# A minibinder against a Conchiformibius adhesin, replacement by replacement

The target was an adhesin from Conchiformibius, or possibly one domain of it: MMKALKIFSAVALSAGLIASASAATSPINANKITKRANVSYTCQGGKHLTVSYGFNAAGVPVTATARVNGQNRVMRYDLNHSDNVSSFFKDARGYRLGASNIDSRNYRKASVMVTEPNNRIAFKSCMPR

The starting design was a 70-residue minibinder: DIYFNPNLSPEERREMVDVMEEKLPELLERGKLSPEQVENAREALEKARDDKGIFRMIMFRLYMRMQADD

A model of the two together, with the target as the first chain:
């Protein structure tokens, strides 16, 4: 009996091997935004927030952009803090948006919070309108 | 640029999930994931078997981590 079950080695996750196995479909560029959509929120204290989400071709939200403290903050998906239940975005200065898991199907339903680099909450308990 | 295939068939998706689950201990040992990230990835992969949206999200996260610094 050959060791055929070893066909999926450490290298099996390389784009080349997986692409060969999926000849009927093409990979997508994970960093390329192909769709944008805006959501308006009402937050604690009657504050209003609008977030523009940028999605790649797989429907993954790569960016969330919002005006905070008078400037547009382009926040990128935070790989270190996001998981299967929460989506986090951050910019280089430490502005952060946190939400329930967001994708191209459910982004209009997610509640969000925006936090400043000093951990002050700029927008709290933001519910989509 | 980082590329991955989000449009696998249901059977191909389940096979890819199995591959990734077996890979997680190696990624931990190589420092590509923390112990907490491994636990979260196992939970996401279990759900990804039957949810294309979850599958696309976890594949995005894993492929991006494999190509990026810790």
């Amino acid at each position: 009996m050959m060791k055929a079950l070893k066909i999926f080695s450490a290298v099996a996750l390389s784009a080349g091997l997986i692409a060969s196995a999926s000849a009927a479909t093409s990979p997508i560029n994970a960093n390329k935004i192909t769709k944008r959509a805006n959501v308006s929120y009402t937050c604690q204290g009657g504050k209003h927030l609008t977030v523009s989400y940028g999605f790649n071709a797989a429907g993954v939200p790569v960016t969330a952009t919002a005006r905070v403290n008078g400037q547009n903050r382009v926040m990128r998906y935070d790989l270190n803090h996001s998981d299967n239940v929460s989506s986090f975005f951050k910019d280089a200065r430490g502005y952060r948006l946190g939400a329930s898991n967001i994708d191209s199907r459910n982004y209009r339903k997610a509640s969000v919070m925006v936090t400043e680099p000093n951990n002050r909450i700029a927008f709290k308990s933001c519910m989509p309108r | 640029d980082i590329y991955f295939n989000p449009n696998l068939s249901p059977e191909e998706r389940r096979e890819m999930v199995d591959v990734m689950e077996e890979k997680l201990p190696e990624l931990l040992e190589r420092g590509k994931l923390s112990p907490e990230q491994v636990e979260n990835a196992r939970e996401a992969l279990e759900k990804a078997r039957d949810d294309k949206g979850i599958f696309r999200m976890i594949m995005f996260r894993l492929y991006m981590r494999m190509q990026a610094d810790d």

The site consisted mostly of target loops. The binder's N-terminal segment ran alongside target residues T25 to A30, with backbone hydrogen bonds from binder I2 to target A30 and from binder F4 to target I28. The binder's third helix lay across target A58, V60, P61, Y77 and L79, and its second helix approached the loop bearing target D83 and N84.

All the structures and binding outcomes here were computed, and none was measured. Each round was compared with the parent, meaning the best design up to that point.

## Round 1: I2L and E26K

With I2L and E26K together, the design was expected to be a weaker binder. Binder I2 had rested against target A30 and paired with its backbone, while binder E26, in the first helix, had no persistent contact. The variant could not be placed reliably on the target. Leucine lacks the beta branching that suits an extended backbone, which may have mattered, but the two replacements were not separated. Neither was kept.

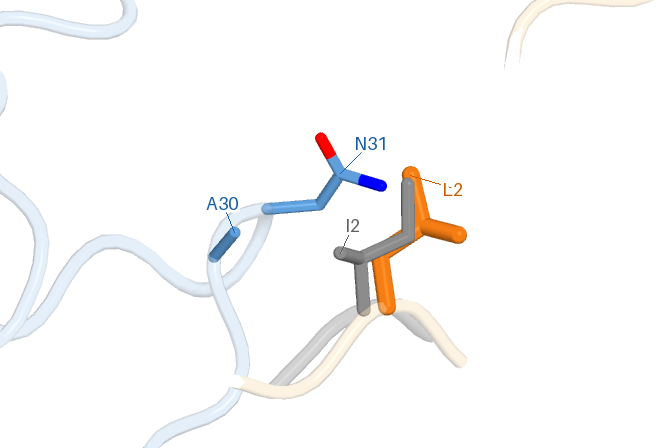
I2L near target A30 and N31, with the old side chain gray, the new one orange and target residues blue. These views use one predicted model apiece and draw its polar contacts as dashes; the description keeps to bonds found in a majority of the models.

## Round 2: L33M

L33M was computed to be favorable, and it entered the parent. Position 33 lay in a binder loop, where neither leucine nor methionine made lasting contact with the target. Elsewhere, binder R65 lost its hydrogen bond to target N80. The contacts did not explain the gain.

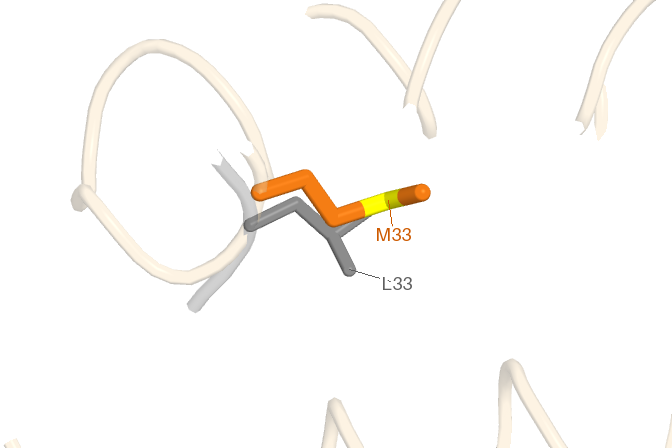
L33M, with no target residue close enough to be drawn.

## Round 3: A44R

The A44R variant was expected to be a much weaker binder and was discarded. Binder A44, in the second helix, had sat against target N84, and with arginine there the model found no trustworthy arrangement of the complex. An alanine in direct contact often marks a close approach, so the long side chain probably lacked room.

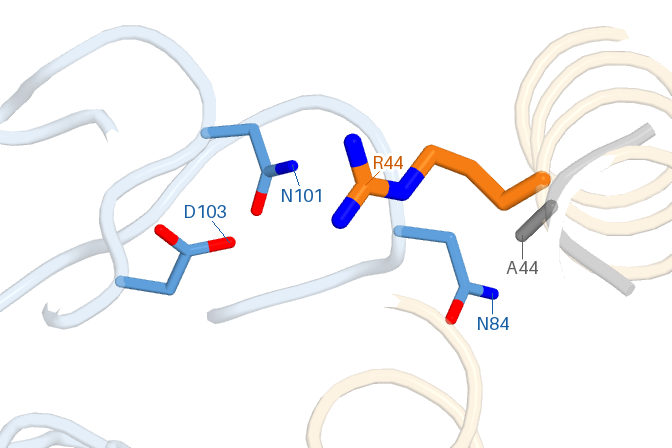
A44R with target N84, N101 and D103.

## Round 4: P6M

Replacing proline in P6M was computed to be unfavorable, so proline stayed. Binder P6 had nestled against target I28 and A58, but methionine made no consistent contact. The binder moved, gaining contacts with target G59, N84 and V85, while binder I2 and F4 lost their packing against target A30, and F4 also left A58. The rigid ring probably helped hold the N-terminal segment in shape.

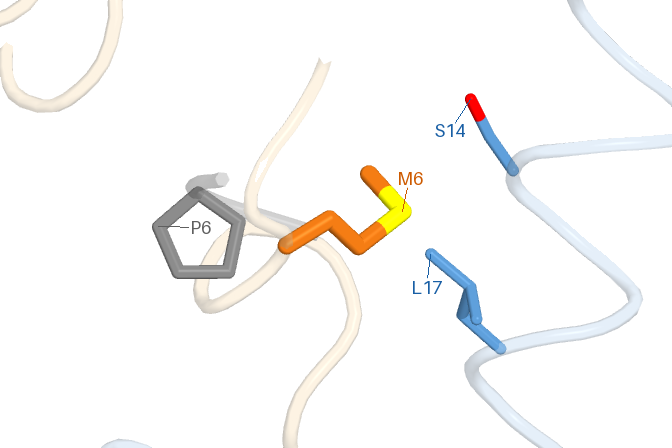
P6M with target S14 and L17, the old binder laid onto the new pose.

## Round 5: D69E

D69E left predicted binding essentially unchanged and was not adopted. Neither acid engaged the target from this position near the binder's C-terminus. Binder R56 lost a hydrogen bond to the backbone of target A58, and binder M64 lost touch with target N31, at no evident cost.

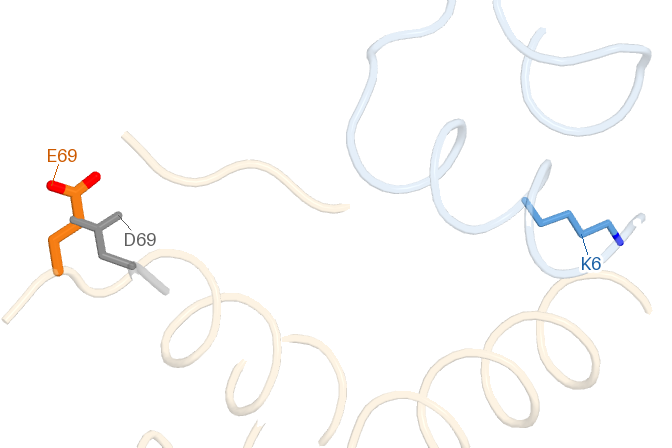
D69E near target K6.

## Round 6: E43L and F60W

The pair E43L and F60W was computed to be unfavorable. Binder E43 had only grazed target N84, and leucine made no lasting contact. Binder F60, in the third helix, had lain against target A30, V60 and Y77. Tryptophan kept A30 and V60, left Y77, and reached I28, A58 and L79.

The binder also shifted, gaining contacts around target D83 to V85 but losing the backbone pairing between binder I2 and target A30. The larger ring may have displaced the N-terminal segment, though its effect was not isolated. The parent was retained.

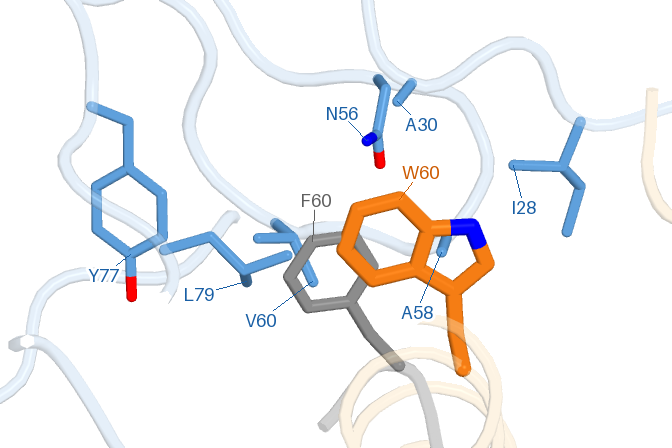
F60W among target I28, A30, A58, V60, Y77 and L79.

## Round 7: R56A and R61D

Combining R56A with R61D gave a design expected to be a far weaker binder, and both were dropped. Binder R56 had touched target A58 and hydrogen-bonded to its backbone. Binder R61 had stretched across target Y77, L79 and D83, bonding to the D83 backbone. No reliable complex emerged for the variant. Both replacements removed long hydrogen-bond donors, and aspartate may also have been repelled by target D83, but their shares of the loss were unresolved.

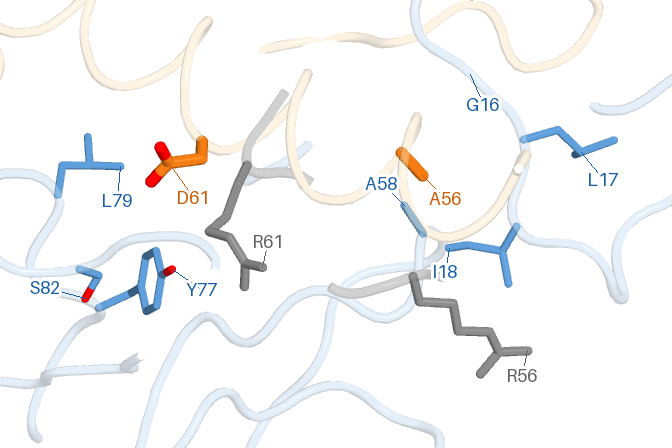
R56A and R61D, with target residues including A58, Y77, L79 and S82.

## Round 8: F4W

F4W was computed to be strongly unfavorable, and phenylalanine remained. Binder F4 had fitted against target I28, A30 and A58 while pairing with the I28 backbone. Tryptophan still touched I28 and A58, but the A30 contact and the backbone hydrogen bond disappeared as the binder moved. The indole was probably too bulky to sit there with the two backbones in register.

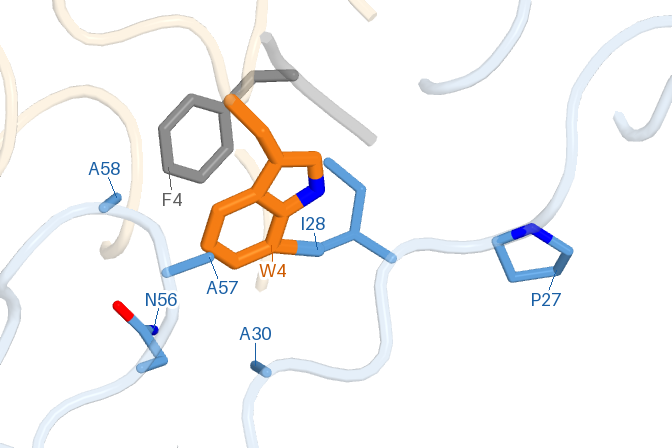
F4W with target P27, I28, A30, N56, A57 and A58.

## Round 9: E43K

The charge reversal E43K was computed to be about neutral and was not carried forward. Binder E43 had brushed target N84, and lysine found no regular partner. Charge at this edge of the interface seemed to matter little.

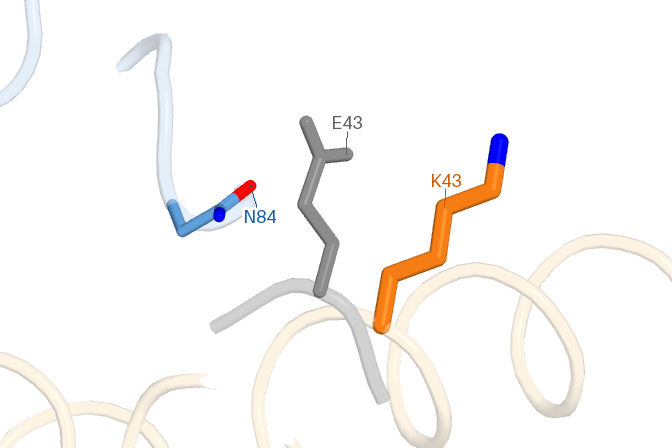
E43K beside target N84.

## Round 10: I2V

With I2V, the design was expected to be a much stronger binder, and it became the parent. Binder V2 kept the backbone hydrogen bond and packing that isoleucine had made with target A30, although the binder settled somewhat differently. These unchanged contacts did not account for the size of the gain. Valine retains beta branching with one carbon fewer, so it may have fitted more easily, a reading compatible with the leucine result in round 1.

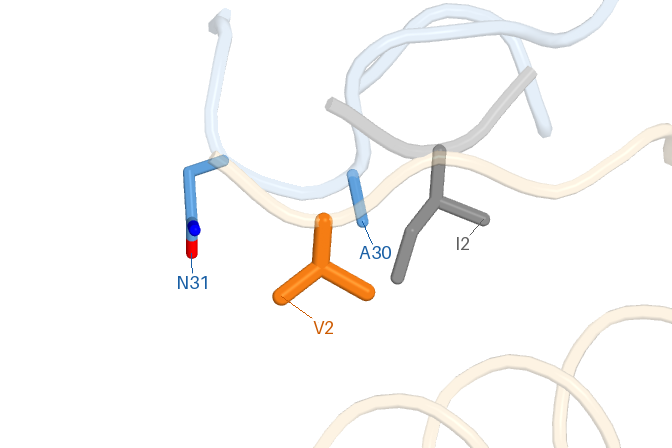
I2V beside target A30 and N31.

## Round 11: R61Q

On its own, R61Q was computed to be highly unfavorable, so arginine stayed. In this parent, binder R61 lay along target Y77, L79 and D83. Glutamine hydrogen-bonded to Y77 and still touched L79 but no longer reached D83. The binder shifted, and its M57 came away from target P61. Together with round 7, this suggested that the position needed arginine's length, its positive charge near D83, or both.

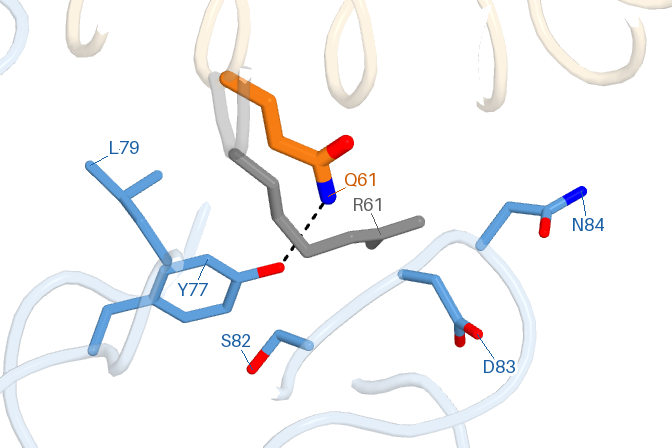
R61Q with target Y77, L79, S82, D83 and N84.

## Round 12: Y63I

Predicted binding was about the same after Y63I, and the parent stood. Binder Y63, in the third helix, had skimmed target I7 and F8, whereas isoleucine met target L17. The binder repositioned, with its V2 pairing with the backbone of target I28 instead of A30 and its N40 gaining a backbone hydrogen bond with target N84. The new contacts may have offset those lost.

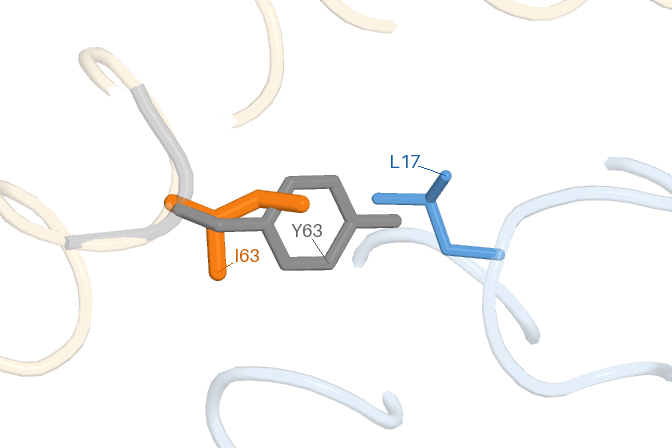
Y63I near target L17, the old binder laid onto the new pose.

## Round 13: N40Y and R56K

Together, N40Y and R56K made for what was expected to be a weaker binder. Binder N40 had been in marginal contact with target D83 and N84, while tyrosine leaned on D83 and made a backbone hydrogen bond with N84. At binder position 56, lysine still touched target A58 but lost arginine's bond to its backbone.

Binder E43 and R61 gained hydrogen bonds to target N84, and binder Q37 lost its bond to the backbone of target N80. Added contacts evidently did not ensure a better prediction. Neither replacement could be blamed alone, and neither was kept.

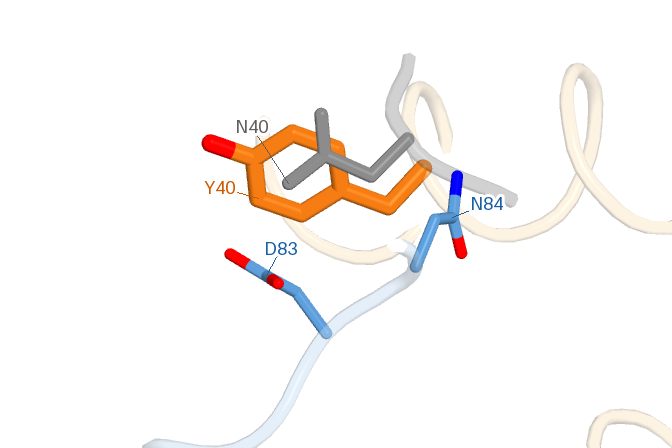
N40Y with target D83 and N84.

## Round 14: E26V

E26V made no appreciable difference to computed binding and was left out. Neither side chain engaged the target from the binder's first helix, though the binder shifted and its D70 met target F8. This tolerance hinted that I2L had caused the loss in round 1, although lysine at position 26 was never tested alone.

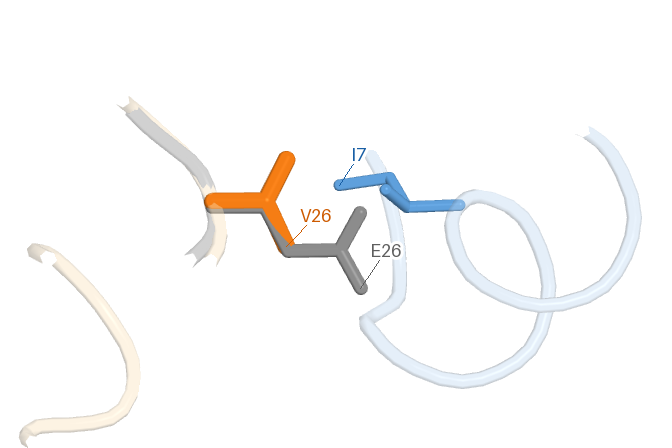
E26V near target I7, the old binder laid onto the new pose.

## Round 15: Y3H and M16R

The combination of Y3H and M16R was computed to be favorable, and both passed into the parent. Binder Y3 had lain against target P27, I28 and N29, and the smaller histidine kept I28 and N29 while giving up P27. Binder M16, in the first helix, had touched target I18 in the starting design but had no stable contact in this parent, and arginine had none either. The contacts offered no clear explanation, and the credit belonged to the pair.

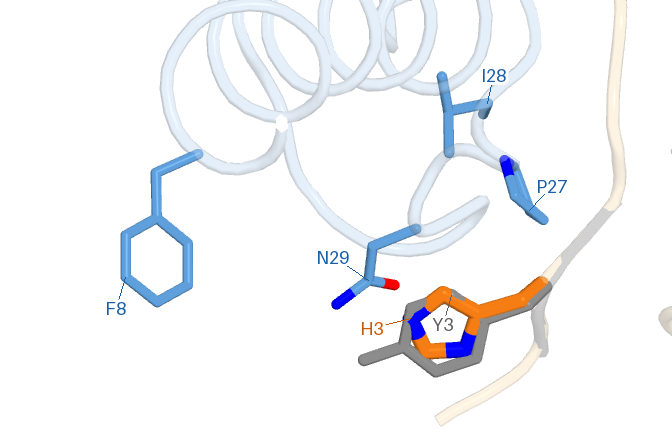
Y3H with target F8, P27, I28 and N29.

## Round 16: A44I

A44I yielded a design expected to be a far weaker binder, and alanine was retained. Where binder A44 had met target N84, isoleucine left the complex without a dependable placement. Since both a charged and a hydrophobic side chain had fared badly here, size was the likely common cause.

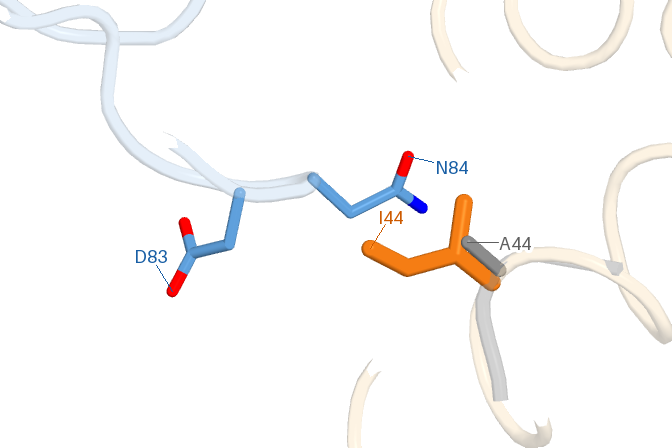
A44I with target D83 and N84, the variant laid onto the earlier design's pose.

## Round 17: R56Y and R65K

R56Y with R65K was computed to be unfavorable, and the parent was kept. Tyrosine at binder position 56 lost arginine's packing and hydrogen bond with target A58. Binder R65 had lain against target L79 and bonded to its backbone. Lysine gave up that packing but bonded to the backbones of target L79, N80 and S82, with the binder in a different orientation. Every replacement of R56 had accompanied a loss, but always alongside another change, so its importance remained an inference.

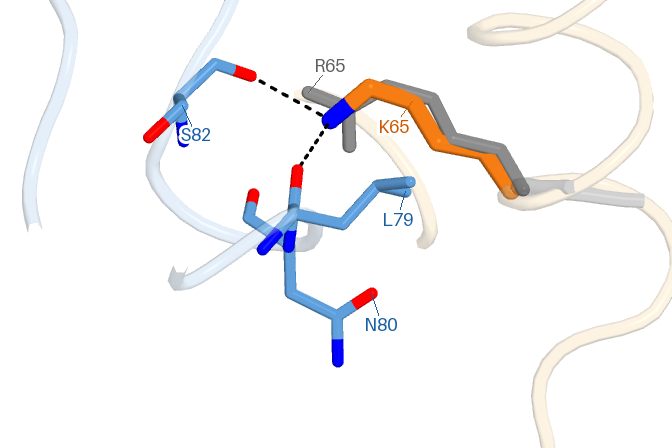
R65K with target L79, N80 and S82, the old binder laid onto the new pose.

## The final design

The best design was the one from round 15, carrying I2V, Y3H, M16R and L33M: DVHFNPNLSPEERRERVDVMEEKLPELLERGKMSPEQVENAREALEKARDDKGIFRMIMFRLYMRMQADD

It was expected to be a much stronger binder than the starting design, and its interface was modelled with confidence.

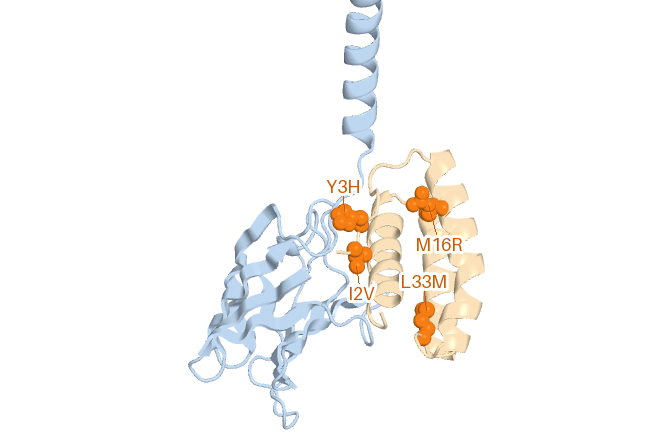
The whole final complex, with the target pale blue, the binder pale orange and side chains that differ from the start as orange spheres.

## What this target wants from a binder

The predictions favored an extended N-terminal segment paired with the backbone of target I28 and A30. That segment did best with a small beta-branched valine at binder position 2, phenylalanine at 4 and proline at 6, the latter two lying against target I28 and A58. Histidine at 3 was favored in company with arginine at 16.

In the binder's third helix, hydrophobic M57 and F60 covered target V60 and Y77, and M64 and R65 met target L79, though M57 and M64 were never varied. The predictions favored arginine at 61, reaching toward target D83, and more tentatively at 56, beside target A58. In the second helix, they favored a small alanine at 44 against target N84.

The changes to avoid, by these predictions, were extra bulk at binder positions 4 and 44 and possibly 60, loss of the proline at 6, and shorter, neutral or acidic side chains at 61. Binder positions 26, 43, 63 and 69 tolerated the single replacements tried, without predicted benefit.